The binder covers a mixed surface on a bacterial RNA 2',3'-cyclic phosphodiesterase, where strands bearing arginines, leucines and phenylalanines meet several loops and the N-terminal segment.

Target sequence: MKNESLKAARYFIAVKLSDEAKREIKNVFSPTSENLSGRIVPDAAMHITLKFLGELSAEKVESAKKIIIDAAAEFPPFHISLGKTGSFPAKKPKVLWAGFRKGRGELADLSKLISARALSDLGVAKDKKEFIPHITLCRLSDERVSKDFYSLRFVASFQAAKLFLIRSELHPAGAVYSDIFSCEFKKL

The starting design is a helical minibinder of 64 residues: MSAEQIRALIEMIRQKAKMPYYFEQGLQFLAGLVIASGSKALVEEFKQLLREIQKEEEELDQQQ

Every structure and binding outcome described here is computed, not measured. Each candidate is built on the template, meaning the best design so far, and compared with it. Changes are always in the binder.

What happens when Leu27Val in helix 2 is paired with Gln62Tyr in helix 3? Leu27 grazes target Pro172, and Gln62 rests against target Phe52.

Prediction: The effect is negative. The candidate cannot be placed reliably on the target, and neither change can be blamed separately.

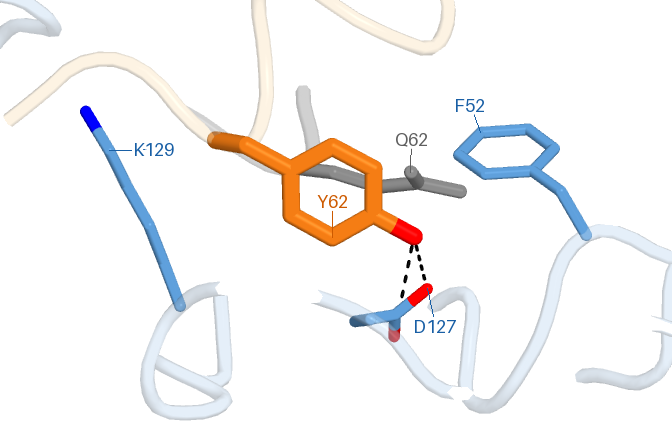
Gln62Tyr is shown with the old side chain in gray, the new one in orange, and target Phe52, Asp127 and Lys129 in blue. Each close-up shows one of several predicted models, with close polar atoms joined by dashes; the discussion ignores those that don't recur across predictions.

Does Ile13Leu matter, at a helix 1 position with no consistent target contact?

Prediction: The change is computed to be neutral and is not kept. Leucine makes no lasting contact either, as suits a conservative swap away from the interface.

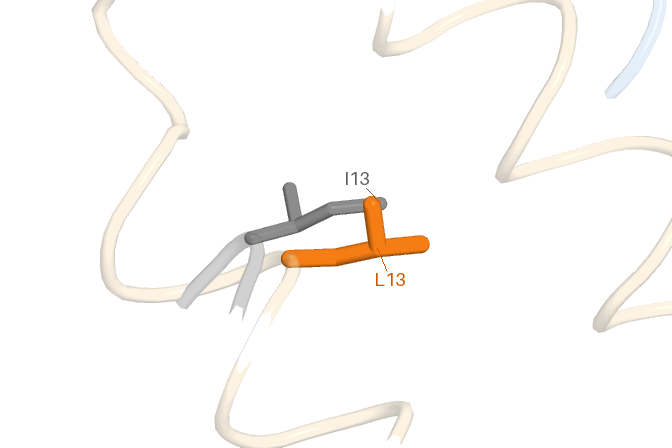
Ile13Leu has no target residue close enough to draw.

In helix 3, Lys47 lies against target Ser5 and Leu6. How does Lys47Tyr fare?

Prediction: There is little difference, so lysine stays. Tyrosine meets target Glu4 instead, while binder Ile35 and Val43 lose target Leu6, and binder Leu50 loses target Leu170. These losses bring no evident penalty.

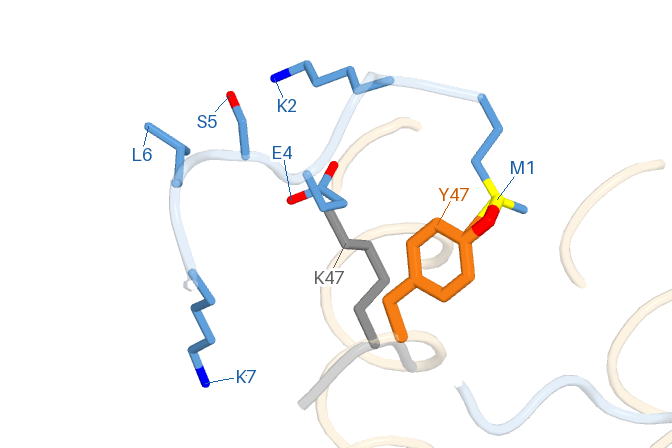
Lys47Tyr appears with target Glu4, Ser5, Leu6 and their neighbors.

What follows from Leu50Ser, where the helix 3 leucine sits against target Lys7 and Leu170?

Prediction: The computed result is unfavorable, and no dependable binding arrangement emerges. Small, polar serine probably cannot replace the nonpolar surface that leucine offers to Leu170 and the hydrocarbon portion of Lys7.

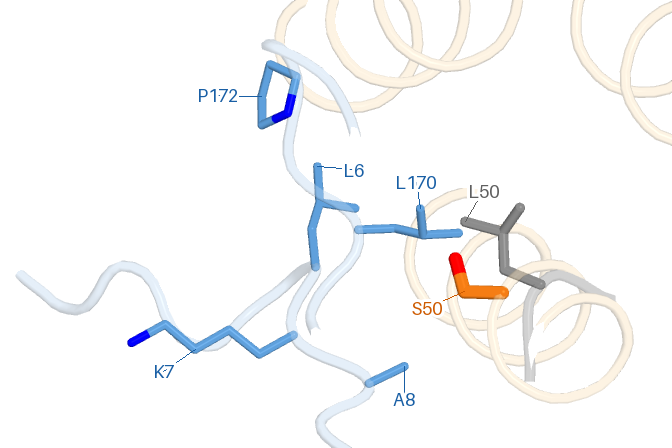
Leu50Ser is drawn among target Leu6, Lys7, Ala8, Leu170 and Pro172.

Val43, in helix 3, touches target Met1, Ser5 and Leu6. What does Val43Glu do?

Prediction: Its effect is positive, and Glu43 enters the template. Glutamate still touches Leu6 and hydrogen-bonds to target Asn3, while binder Gln62 gains a hydrogen bond to target Asp127. A carbon stem with a polar tip may suit this partly polar stretch of the target.

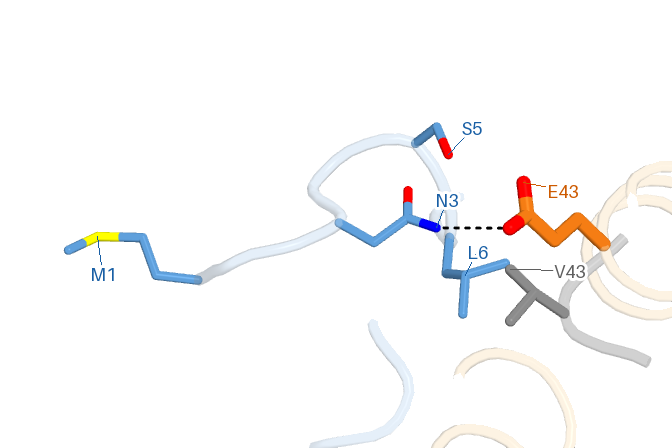
Val43Glu is shown beside target Met1, Asn3, Ser5 and Leu6.

How does Glu58Leu compare? This helix 3 glutamate contacts target Phe52 and forms a salt bridge with target Arg10.

Prediction: The change is computed to be strongly unfavorable, leaving no trustworthy model of the complex. Leucine offers nonpolar bulk but cannot pair with arginine's positive charge, so the missing salt bridge is the likely cause.

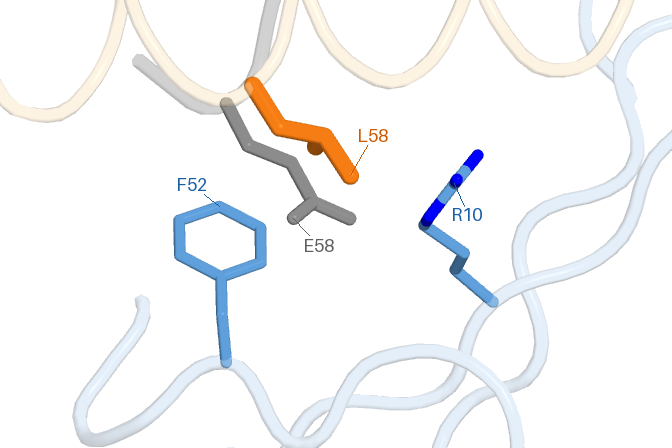
Glu58Leu appears with target Arg10 and Phe52.

Pro20, in the loop after helix 1, only brushes target Ser141. What comes of Pro20Gly?

Prediction: The outcome is favorable, and Gly20 is carried forward. Glycine lightly touches target Leu140 and Ser141. Binder Tyr21 now settles against Ser141, though binder Lys47 loses target Ser5. Removing proline's backbone constraint may let the loop bring its tyrosine closer.

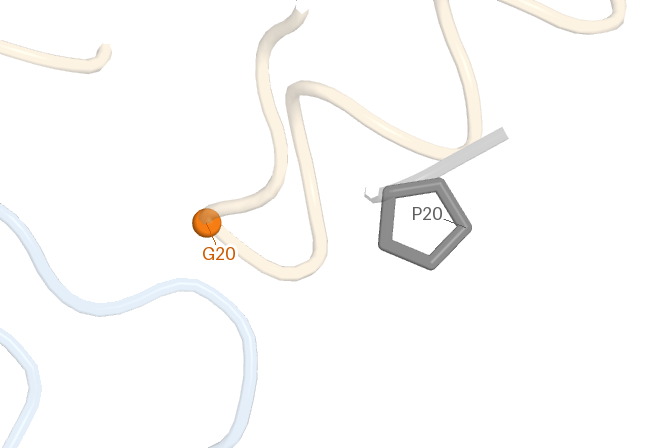
Pro20Gly is shown with the old binder overlaid on the new pose and no target residue near enough to draw.

What is the effect of Gln28Glu in helix 2, where glutamine lies against target Pro172 and Ala173?

Prediction: It is roughly neutral, and the template keeps Gln28. Glutamate has a similar shape and holds both contacts. Binder Met19 and Tyr21 gain hydrogen bonds to target Lys94 and Glu143, respectively, but binder Glu57 loses its salt bridge to target Arg39. These shifts may cancel.

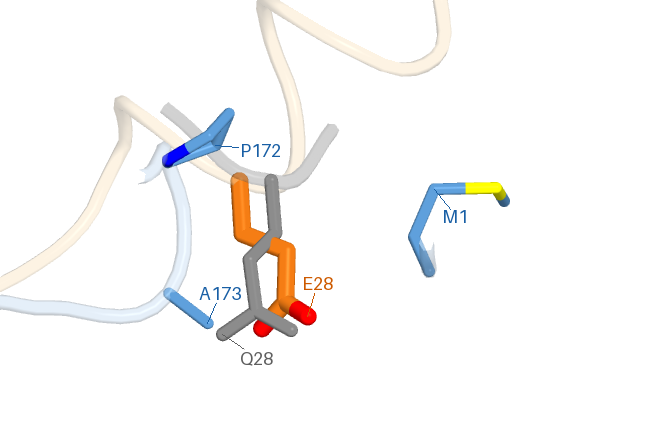
Gln28Glu is drawn with target Met1, Pro172 and Ala173.

Arg51 in helix 3 touches target Ala8 and makes a salt bridge with target Glu55. How does Arg51Ile perform?

Prediction: The effect is negative. Isoleucine only skims target Ala8, Arg10 and Glu55, and the salt bridge is gone. Binder Lys55 also comes close to the similarly charged Arg10. Lost attraction and added repulsion probably outweigh a new hydrogen bond between binder Glu43 and target Ser5.

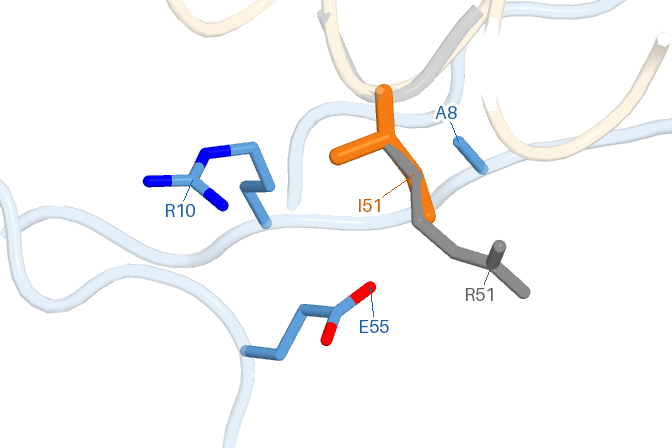
Arg51Ile appears beside target Ala8, Arg10 and Glu55.

In the present template, Leu27 of helix 2 rests on target Pro172. What does Leu27Glu bring?

Prediction: The computed outcome is about the same, and leucine remains. Glutamate makes only glancing contact with target Arg39 and Pro172. Binder Lys16, Met19 and Tyr21 gain hydrogen bonds to the target, perhaps offsetting packing lost by binder Gln28, Lys47 and Leu50.

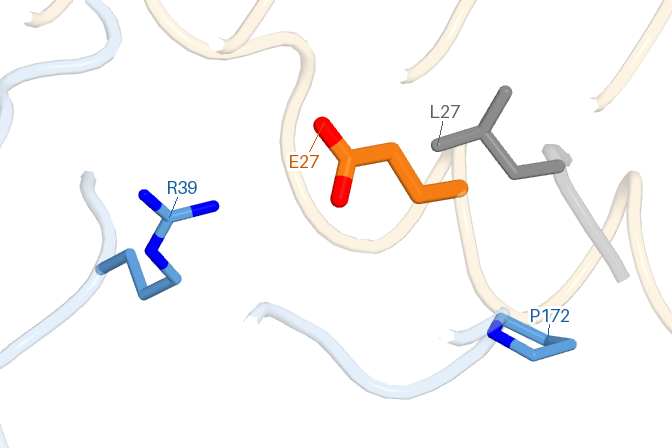
Leu27Glu is shown with target Arg39 and Pro172.

Ala31, also in helix 2, sits against target Pro172. What happens with Ala31Val?

Prediction: This change is computed to be unfavorable. Valine reaches target Leu6 as well as Pro172, and contacts form around the binder's first loop, but binder Gln28 loses Pro172 and binder Gln54 loses target Ala8. The branched side chain may disturb a close fit, and valine also favors helices less than alanine does.

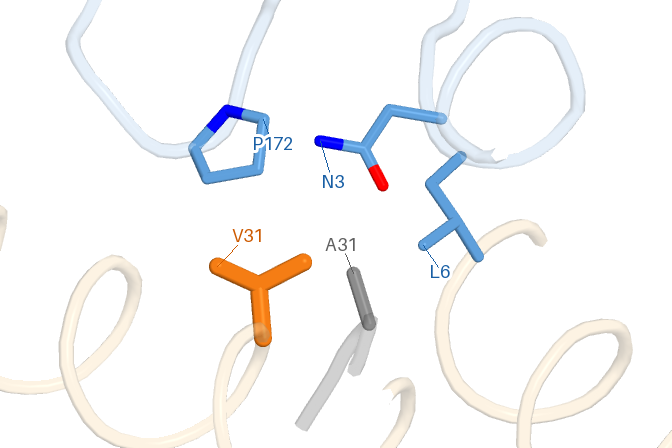
Ala31Val is drawn near target Asn3, Leu6 and Pro172.

What about Glu57Pro, at a helix 3 position that forms salt bridges with target Arg39 and Arg139?

Prediction: A large negative effect results, and the binder's placement becomes uncertain. Proline removes the charge and lacks the backbone hydrogen needed for regular helical bonding. Either loss could be responsible, and this candidate does not separate them.

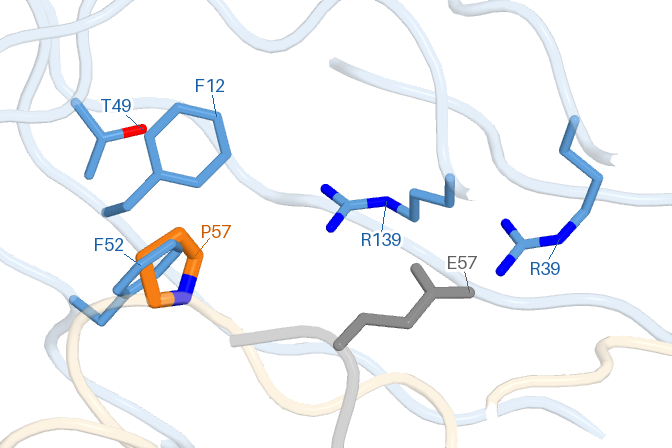
Glu57Pro is overlaid on the earlier pose, with target Phe12, Arg39, Thr49, Phe52 and Arg139.

Gln54 in helix 3 contacts target Ala8, Arg10 and Leu170 and hydrogen-bonds to the backbone of target Ser168. How does Gln54Met fare?

Prediction: The result is favorable, so Met54 joins the template. Methionine gives up the hydrogen bond but fits against target Ala8, Ala9, Arg10, Ser168, Glu169 and Leu170. Its flexible, nonpolar chain seems to cover these strands well enough to repay the loss.

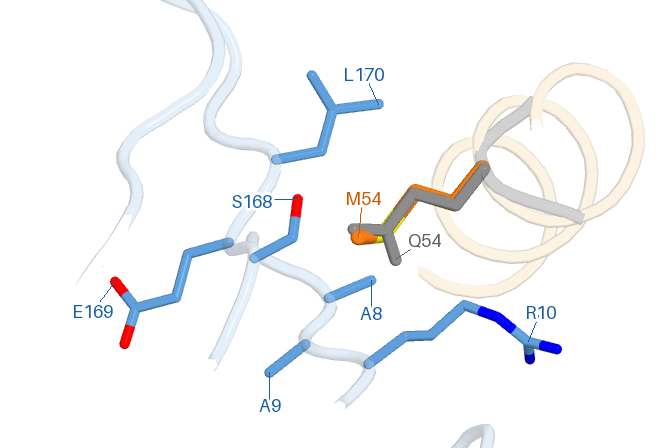
Gln54Met appears among target Ala8, Ala9, Arg10, Ser168, Glu169 and Leu170.

What do Gln28Arg and Ala31Phe do together in helix 2? Both original residues touch target Pro172, and Gln28 also meets target Ala173.

Prediction: The pair is computed to be highly unfavorable. Both positions keep their partners, and Phe31 adds target Leu6, which binder Lys47 loses. The contacts hardly explain so large a decline. Crowding at position 31 would agree with Ala31Val, but the arginine may contribute too.

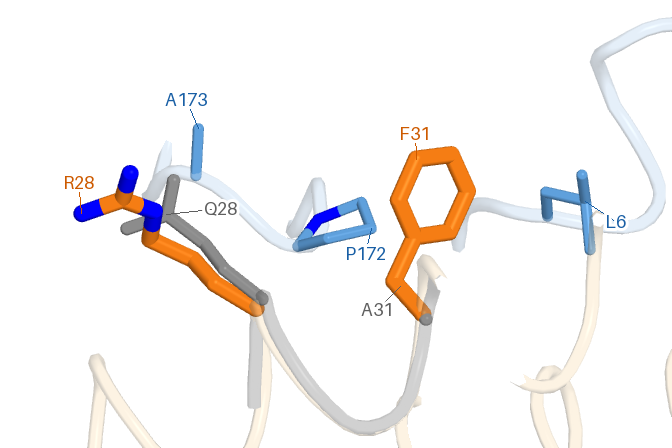
Gln28Arg and Ala31Phe are shown with target Leu6, Pro172 and Ala173, the old binder overlaid on the new pose.

Phe46 in helix 3 spans target Leu6 and Pro172. What follows from Phe46Ile?

Prediction: Here the effect is negative. Isoleucine keeps only Leu6, and among other shifts binder Gln28 also loses Pro172. The aromatic ring's longer reach is probably needed to engage both parts of the target at once.

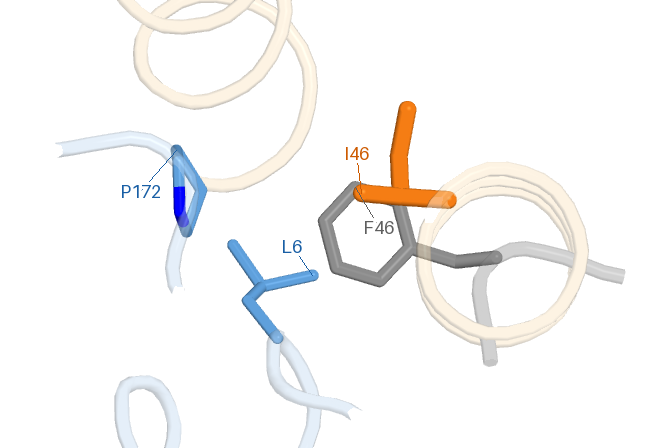
Phe46Ile is drawn with target Leu6 and Pro172.

How does Met19Ala combined with Phe23Arg compare? Met19, at the end of helix 1, grazes target Ser141, while Phe23 in the following loop has no stable target contact.

Prediction: Their joint effect is positive, and both are kept. The Ala19 backbone hydrogen-bonds to target Lys94, and Arg23 brushes Ser141. Binder Tyr21 gains packing against Lys94 and hydrogen bonds to the backbone of target Lys92 and Pro93. The loop may be better seated, though neither change can be credited alone.

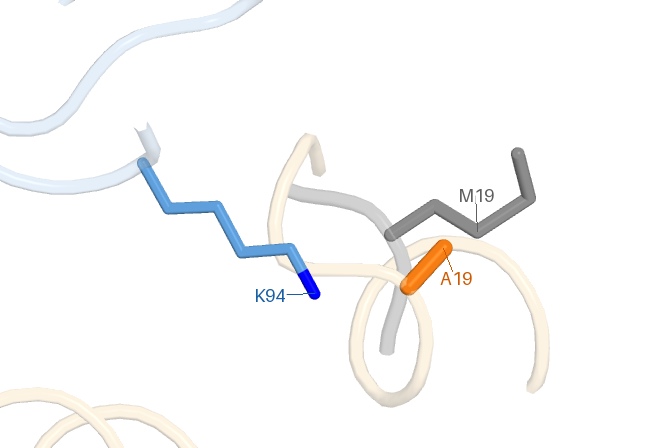
Met19Ala is shown with target Lys94, the old binder overlaid on the new pose.

The best design overall carries Met19Ala, Pro20Gly, Phe23Arg, Val43Glu and Gln54Met. It is computed to be far more favorable than the start, and its interface is modelled with confidence.

Its sequence: MSAEQIRALIEMIRQKAKAGYYREQGLQFLAGLVIASGSKALEEEFKQLLREIMKEEEELDQQQ

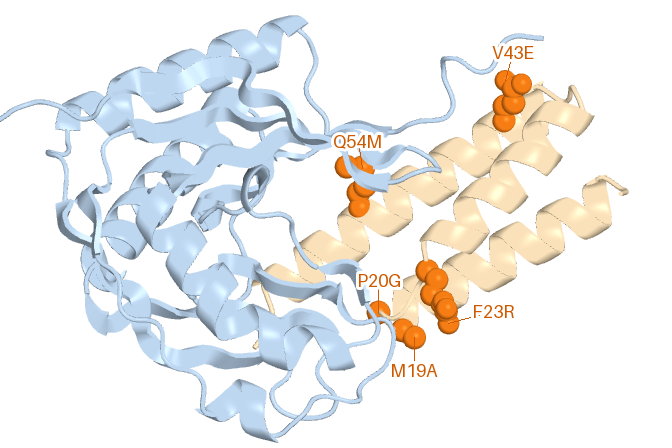
The whole final complex has the target in pale blue, the binder in pale orange, and side chains that differ from the start as orange spheres.

Against this target, the predictions favor an interface carried mainly by binder helix 3. Its acidic Glu57, Glu58 and Asp61 meet the target's Arg10, Arg39 and Arg139, and its basic Arg51 pairs with target Glu55. Sizable nonpolar side chains supply the packing: Phe46 across target Leu6 and Pro172, Leu50 against target Leu170, and Met54 along the neighboring strands. Glutamate is preferred to valine at binder position 43, beside the target's N-terminus.

Elsewhere in the binder, the predictions favor a small Ala31 facing target Pro172, and Gly20 with the Ala19 and Arg23 pair, which appear to help Tyr21 reach the target. They weigh against removing the charges at 51, 57 or 58, putting proline into helix 3, shrinking the side chains at 46 or 50, and adding bulk at 31.